Our target is a bacterial mRNA interferase toxin of the RelE/StbE family, from a type II toxin-antitoxin system: MRTIERSSTFKRDYKHTKANPQHRSDLDALVMKILAALVADQTLPASNRDHALSGQWTGNRECHIKPDLLLVYRKLDHNILRLVRLGSHSELFS

Our starting binder is a nanobody of 114 residues: QVQLVESGGGLVQAEGSLRLSCLVSGDFRYILSLGWYRQAPGKQREFVARISSDGSTEYADSVRGRFTISKDNSKKTLYLQMGSLQPEDTAVYYCRLEKLDSYWGQGTQVTVSS

A model of the two together, with the target as the first chain:
């Protein structure tokens, strides 16, 4: 099971997202369900559209917590799950 | 908001047994794992045992077969049963809870005399 490591930007993203009424009630449950699978190196369901990123994001992956709520993450060695960003496509990639 | 309070440390003779407890208070939802770490004087904190949310357990090689990790969800308590204790097991033992953040207890001293 991997150790979770959060970037300072991710911590800010999480607080920002939690303040959004559309996410306030279900963010914790949805995020933690995905993290439980990722730390155990389990395959995510197809609905999460988990995939590798390219370009300036090479080495990172993204998955969809919701259709327009994305988690950007990185697995390091066999030991670390690094949480990089959380937000809508426009917030992260505009 | 999670707090961890360890208890059960103390002095014990070699080959003795001791049971550590860790009371978890606050938000008990979405726990990924609970575990024990230890730190001897002049050494780095090291992994001892972990129980994951799916019930699987993991032990450091140095304690496998001598220590048993367990939890009681109704009491929100994590346990470490330590048997066949040796002077090398002397350390401060820390409870750890892994959620989105990691949470640590204050530690409890275990001293094994020869």
């Amino acid at each position: 099971m991997r150790t979770i490591e959060r970037s300072s930007t991710f911590k800010r993203d999480y607080k920002h997202t939690k303040a959004n009424p559309q996410h306030r009630s279900d963010l914790d449950a949805l995020v933690m369900k995905i993290l439980a699978a990722l730390v155990a190196d389990q395959t995510l369901p197809a609905s999460n559209r988990d995939h590798a990123l390219s370009g300036q994001w090479t080495g990172n992956r993204e998955c969809h917590i919701k259709p327009d709520l994305l988690l950007v993450y990185r697995k390091l060695d066999h030991n670390i799950l690094r949480l990089v960003r959380l937000g809508s496509h426009s917030e992260l990639f505009s | 908001q999670v707090q961890l309070v360890e208890s059960g440390g103390g002095l014990v003779q070699a080959e003795g047994s001791l049971r550590l407890s860790c009371l978890v208070s606050g938000d008990f939802r979405y726990i990924l794992s609970l575990g024990w770490y230890r730190q001897a004087p002049g050494k780095q904190r090291e992994f001892v045992a972990r129980i994951s949310s799916d019930g699987s357990t993991e032990y450091a090689d140095s304690v496998r077969g001598r220590f048993t990790i367990s939890k009681d969800n109704s009491k929100k308590t994590l346990y470490l049963q330590m048997g066949s204790l040796q002077p090398e097991d002397t350390a401060v033992y820390y409870c750890r809870l892994e959620k989105l953040d990691s949470y640590w207890g204050q530690g409890t001293q275990v001293t094994v005399s020869s």

Let's look at the site, numbering sequentially along each chain with no antibody scheme. The target's helices supply F10, Y14, D28, A29, M32, L35, A36 and V39, its strands supply T3, I4, R6 and L83, and M1 lies in a loop.

From the binder's CDR1, Y30 rests against target D28, A29 and M32, L32 against target I4, M32 and A36, and S33 against target M1. From CDR3, L100 meets target R6 and Y14, while D101 forms a salt bridge with that same arginine.

Each variant is built on the best design so far, which we call the parent, and compared with it. All structures and binding effects here are computed, and confirming them would take experiments.

## Variant 1: L32→M and D101→N

We begin with L32→M in CDR1 and D101→N in CDR3, and predicted binding is sharply reduced. The variant cannot be placed reliably, so we reason from the parent. A more flexible chain replaces the leucine against target I4, M32 and A36, and asparagine lacks the charge that pairs with target R6. Either edit could be responsible.

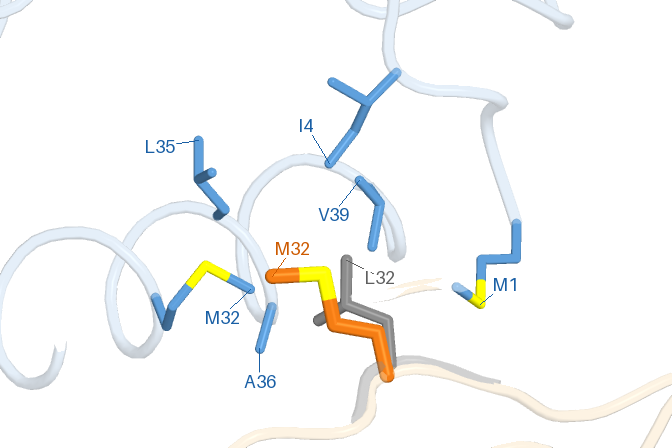
L32→M is overlaid on the parent's pose near target I4, M32 and A36, with the old side chain gray, the new one orange and target residues blue. Here and below, any dashes link polar atoms that lie close in one sampled model; the text follows the consensus of the predictions, so the two can differ.

## Variant 2: Y30→M and L32→R

Pairing Y30→M with L32→R is expected to reduce affinity greatly. No dependable binding geometry emerges. We give up the ring that covers target D28, A29 and M32, and we put a charge where leucine meets nonpolar side chains. Both are plausible costs.

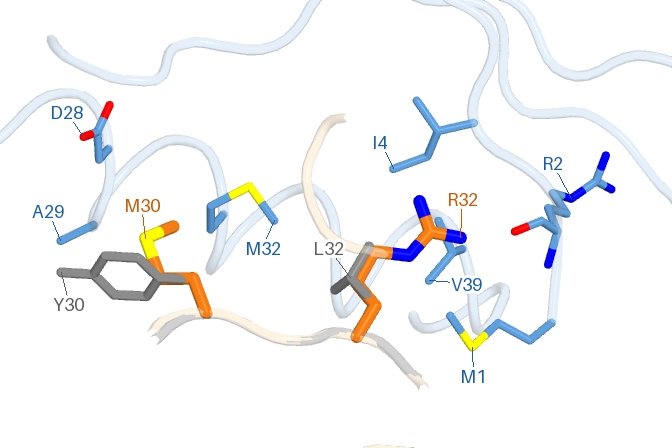
Y30→M and L32→R are overlaid on the parent's pose near target I4, D28, A29 and M32.

## Variant 3: L100→Y

With L100→Y in CDR3, predicted binding is reduced. The parent's leucine lies against target R6 and Y14. Tyrosine can in principle stack with either, but it may be too bulky or polar here. That remains a guess, since the variant's placement is uncertain.

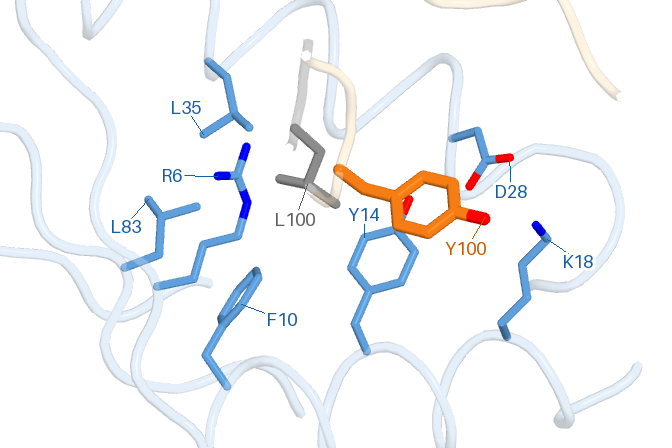
L100→Y is shown with target R6, F10 and Y14.

## Variant 4: L32→R and S33→R

Next come L32→R and S33→R, and the modelled interface deteriorates badly. We have no trustworthy new contacts to read. The old ones, with target M1, I4, M32 and A36, involve nonpolar side chains, which probably offer two arginines little in return for shedding water.

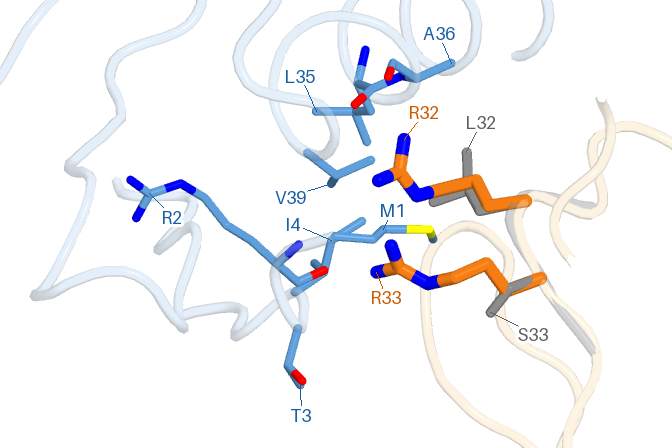
L32→R and S33→R are overlaid on the parent's pose near target M1, I4 and A36.

## Variant 5: Y30→V and S33→M

Together, Y30→V and S33→M are expected to reduce affinity. Valine may be too short to cover the target helix as tyrosine does, and methionine may crowd target M1. The model settles on no clear arrangement, and we cannot separate the edits.

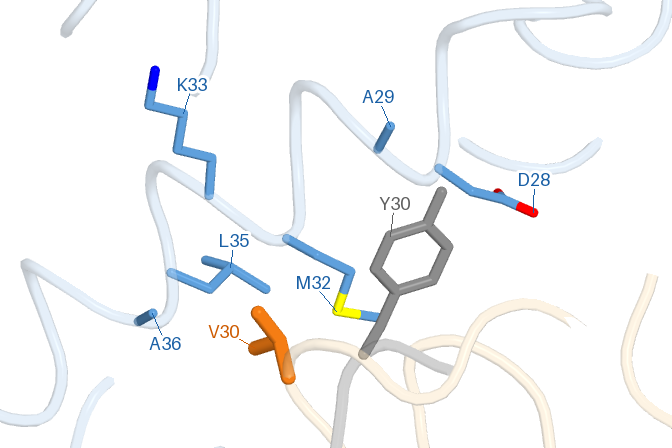
Y30→V is shown with target D28, A29 and M32.

## Variant 6: E98→Q

Now take E98→Q in CDR3: predicted binding is greatly improved. Glutamate only grazes target M1 and I4, and glutamate only grazes target R2, T3 and I4, so contacts hardly explain the gain. Glutamine keeps the shape and drops the charge, perhaps making it cheaper to bury partly. This variant becomes the parent.

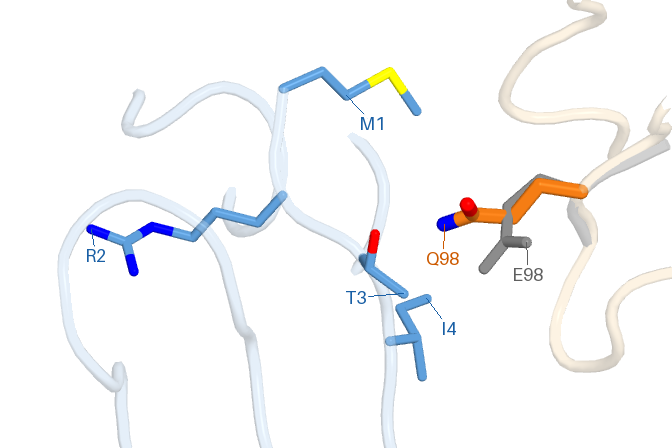
E98→Q is shown with target M1, R2, T3 and I4.

## Variant 7: K99→L

One position along, K99→L makes the modelled interface deteriorate markedly. Both side chains merely brush target I4 and M32, and binder L32 even gains a contact with target L35. These contacts don't account for the loss; lysine may matter to the loop's shape or solvation.

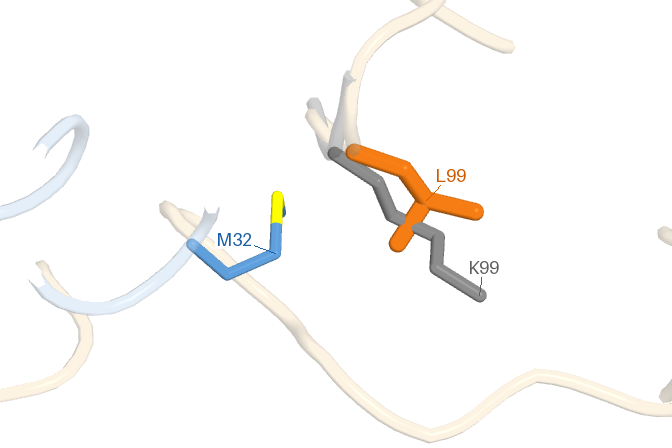
K99→L is shown with target M32.

## Variant 8: Y30→N and R50→Y

Combine Y30→N with R50→Y in CDR2, and predicted binding is strongly reduced. Asparagine keeps target M32 but loses D28 and A29. The new tyrosine settles against target M1, which arginine only skims. Binder R96 also gains a hydrogen bond to target T3, and binder Q98 one to the backbone of target R2. Apparently these additions do not offset what is lost.

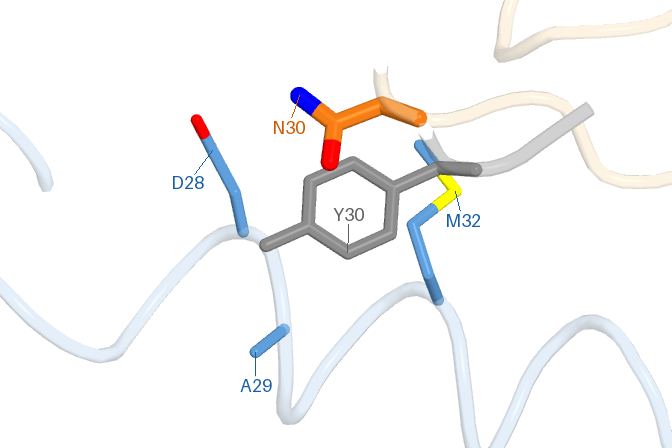
Y30→N, one of the paired edits, is shown with target D28, A29 and M32.

## Variant 9: Y30→N

On its own, Y30→N is expected to reduce affinity. Asparagine reaches target D28 and M32 but not A29, while binder L32 picks up target L35. A small amide probably covers this helix less well than a ring. The loss is milder than with the pair, suggesting that R50→Y adds its own cost there.

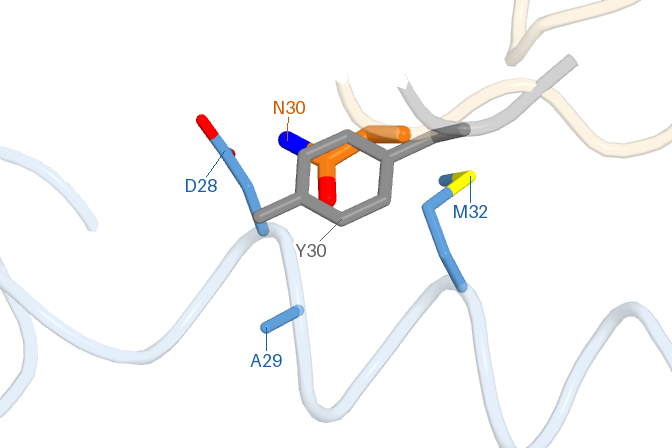
Y30→N is shown with target D28, A29 and M32.

## Variant 10: Q98→F

The modelled interface deteriorates severely with Q98→F. Phenylalanine presses against target M1 and I4, where glutamine has only glancing contacts with the strand. So being uncharged is not enough at this position, and a slimmer, polar side chain seems to suit it.

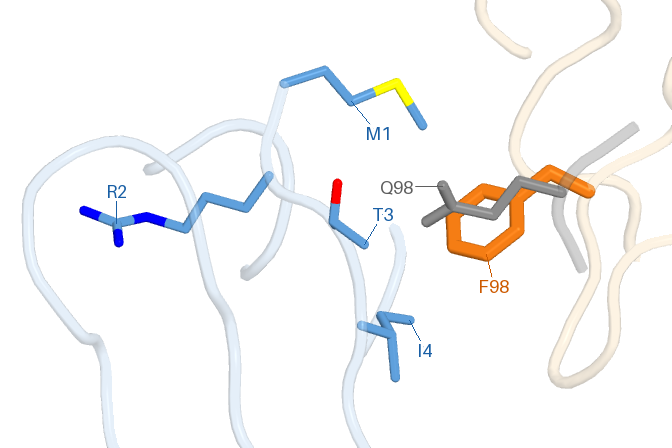
Q98→F is shown with target M1, R2, T3 and I4.

## Variant 11: Y30→W

When we make Y30→W, predicted binding is reduced. Tryptophan covers the same target D28, A29 and M32, and binder Q98 gains a hydrogen bond to the backbone of target R2. The contacts leave the loss unexplained, though tyrosine's size or hydroxyl may fit better.

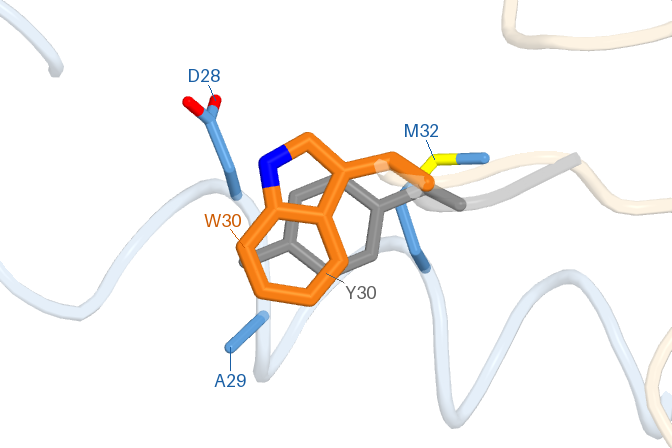
Y30→W is shown with target D28, A29 and M32.

## Variant 12: D101→E

Back in CDR3, D101→E is expected to enhance affinity. Glutamate keeps the salt bridge with target R6 and also lies against that residue, while binder R96 gains a hydrogen bond to target T3. The extra methylene plausibly lets the acid meet the arginine more comfortably. We carry E101 forward alongside Q98.

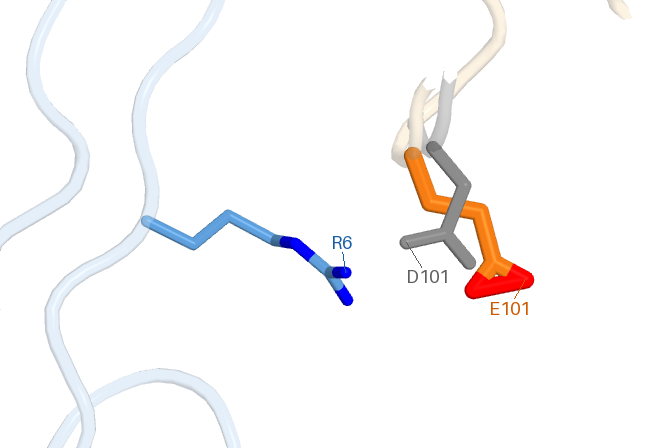
D101→E is shown with target R6.

## Variant 13: S53→N and S102→G

With S53→N in CDR2 and S102→G in CDR3, the modelled interface improves. Neither position touches the target consistently, before or after. In fact, binder R96 loses its hydrogen bond to target T3, and binder E101 its salt bridge with target R6, so the contacts offer no explanation. An effect on loop conformation is possible, but we cannot credit either edit alone. Both join the parent.

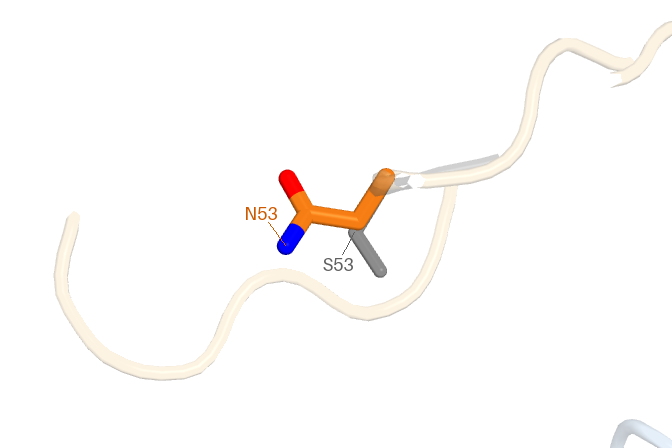
S53→N is shown with no target residue near enough to draw.

## Variant 14: Q98→P

Predicted binding is drastically reduced by Q98→P. In the current parent, glutamine sits against target I4; with proline, the complex cannot be modelled with confidence. Proline restricts the backbone and removes its amide hydrogen, which may distort CDR3.

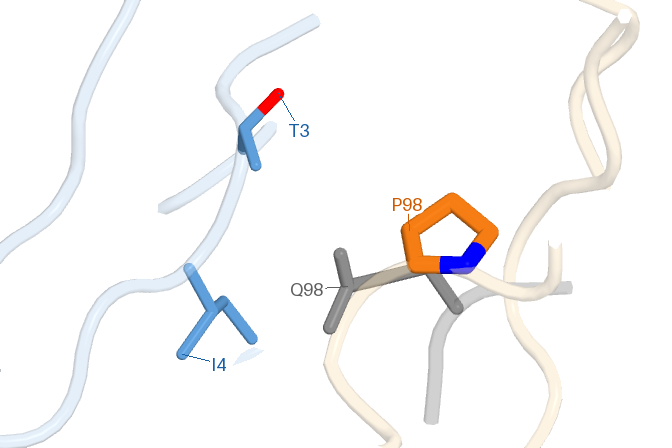
Q98→P is overlaid on the parent's pose near target T3 and I4.

## Variant 15: Y30→W and L32→W

The double edit Y30→W and L32→W is expected to reduce affinity substantially. The parent's residues cover target D28, A29, M32 and A36, but where the tryptophans would sit is unclear. Y30→W alone costs less, on an earlier parent, so crowding at binder position 32 may add to the damage.

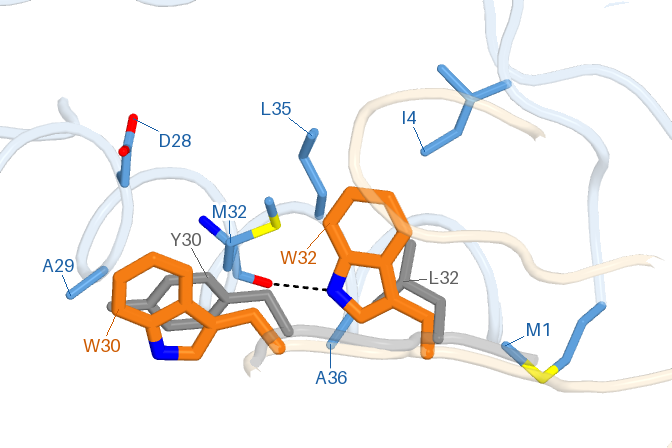
Y30→W and L32→W are shown with target I4, D28, A29, M32 and A36.

## Variant 16: Y30→T and R50→T

Under Y30→T and R50→T, the modelled interface deteriorates steeply. Binder T30 loses target D28 and A29 and scarcely reaches M32. In the parent, R50 leans on target M1 and hydrogen-bonds to its backbone, whereas T50 only grazes it. Binder L32 gains target L35, but both threonines look too short to replace what is removed.

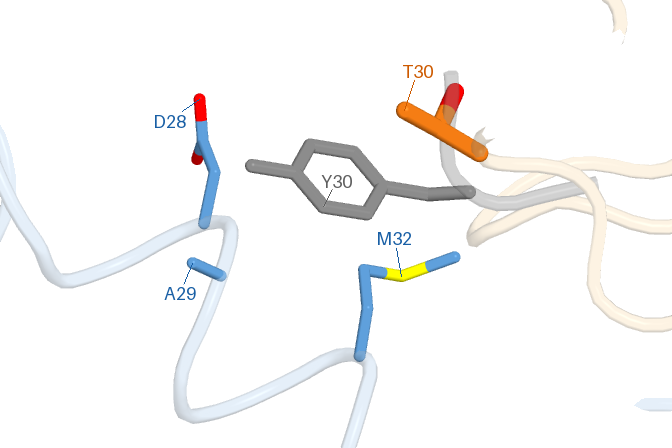
Y30→T is shown with target D28, A29 and M32.

## What this target wants

The best design overall is variant 13, carrying S53→N, E98→Q, D101→E and S102→G, and its predicted binding is greatly improved over the start.

Here is its sequence: QVQLVESGGGLVQAEGSLRLSCLVSGDFRYILSLGWYRQAPGKQREFVARISNDGSTEYADSVRGRFTISKDNSKKTLYLQMGSLQPEDTAVYYCRLQKLEGYWGQGTQVTVSS

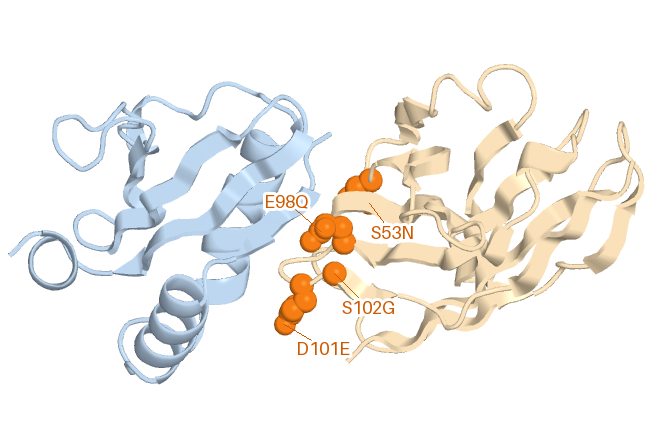
The whole final complex has the target in pale blue and the binder in pale orange, with side chains that differ from the start as orange spheres.

So what should you take away? The final interface is predicted with confidence. Binder Y30 and L32 cover the target helix at D28, A29, M32 and A36. Binder S33 and R50 hold target M1, binder Q98 meets target I4, and binder L100 spans target R6, Y14 and M32.

On the binder, the predictions favor tyrosine at 30, leucine at 100 and a neutral amide at 98. They also favor keeping leucine at 32, a small serine at 33 and a long, hydrogen-bonding arginine at 50, although those positions change only in paired edits. Lysine is preferred to leucine at 99, and glutamate to aspartate at 101, even though the salt bridge does not persist. N53 and G102 are favored as a pair.

The same predictions argue against arginines facing the nonpolar patch, against shrinking or enlarging binder Y30, and against glutamate, phenylalanine or proline at 98. And they caution us against chasing contacts, because several variants gain new ones while predicted binding falls.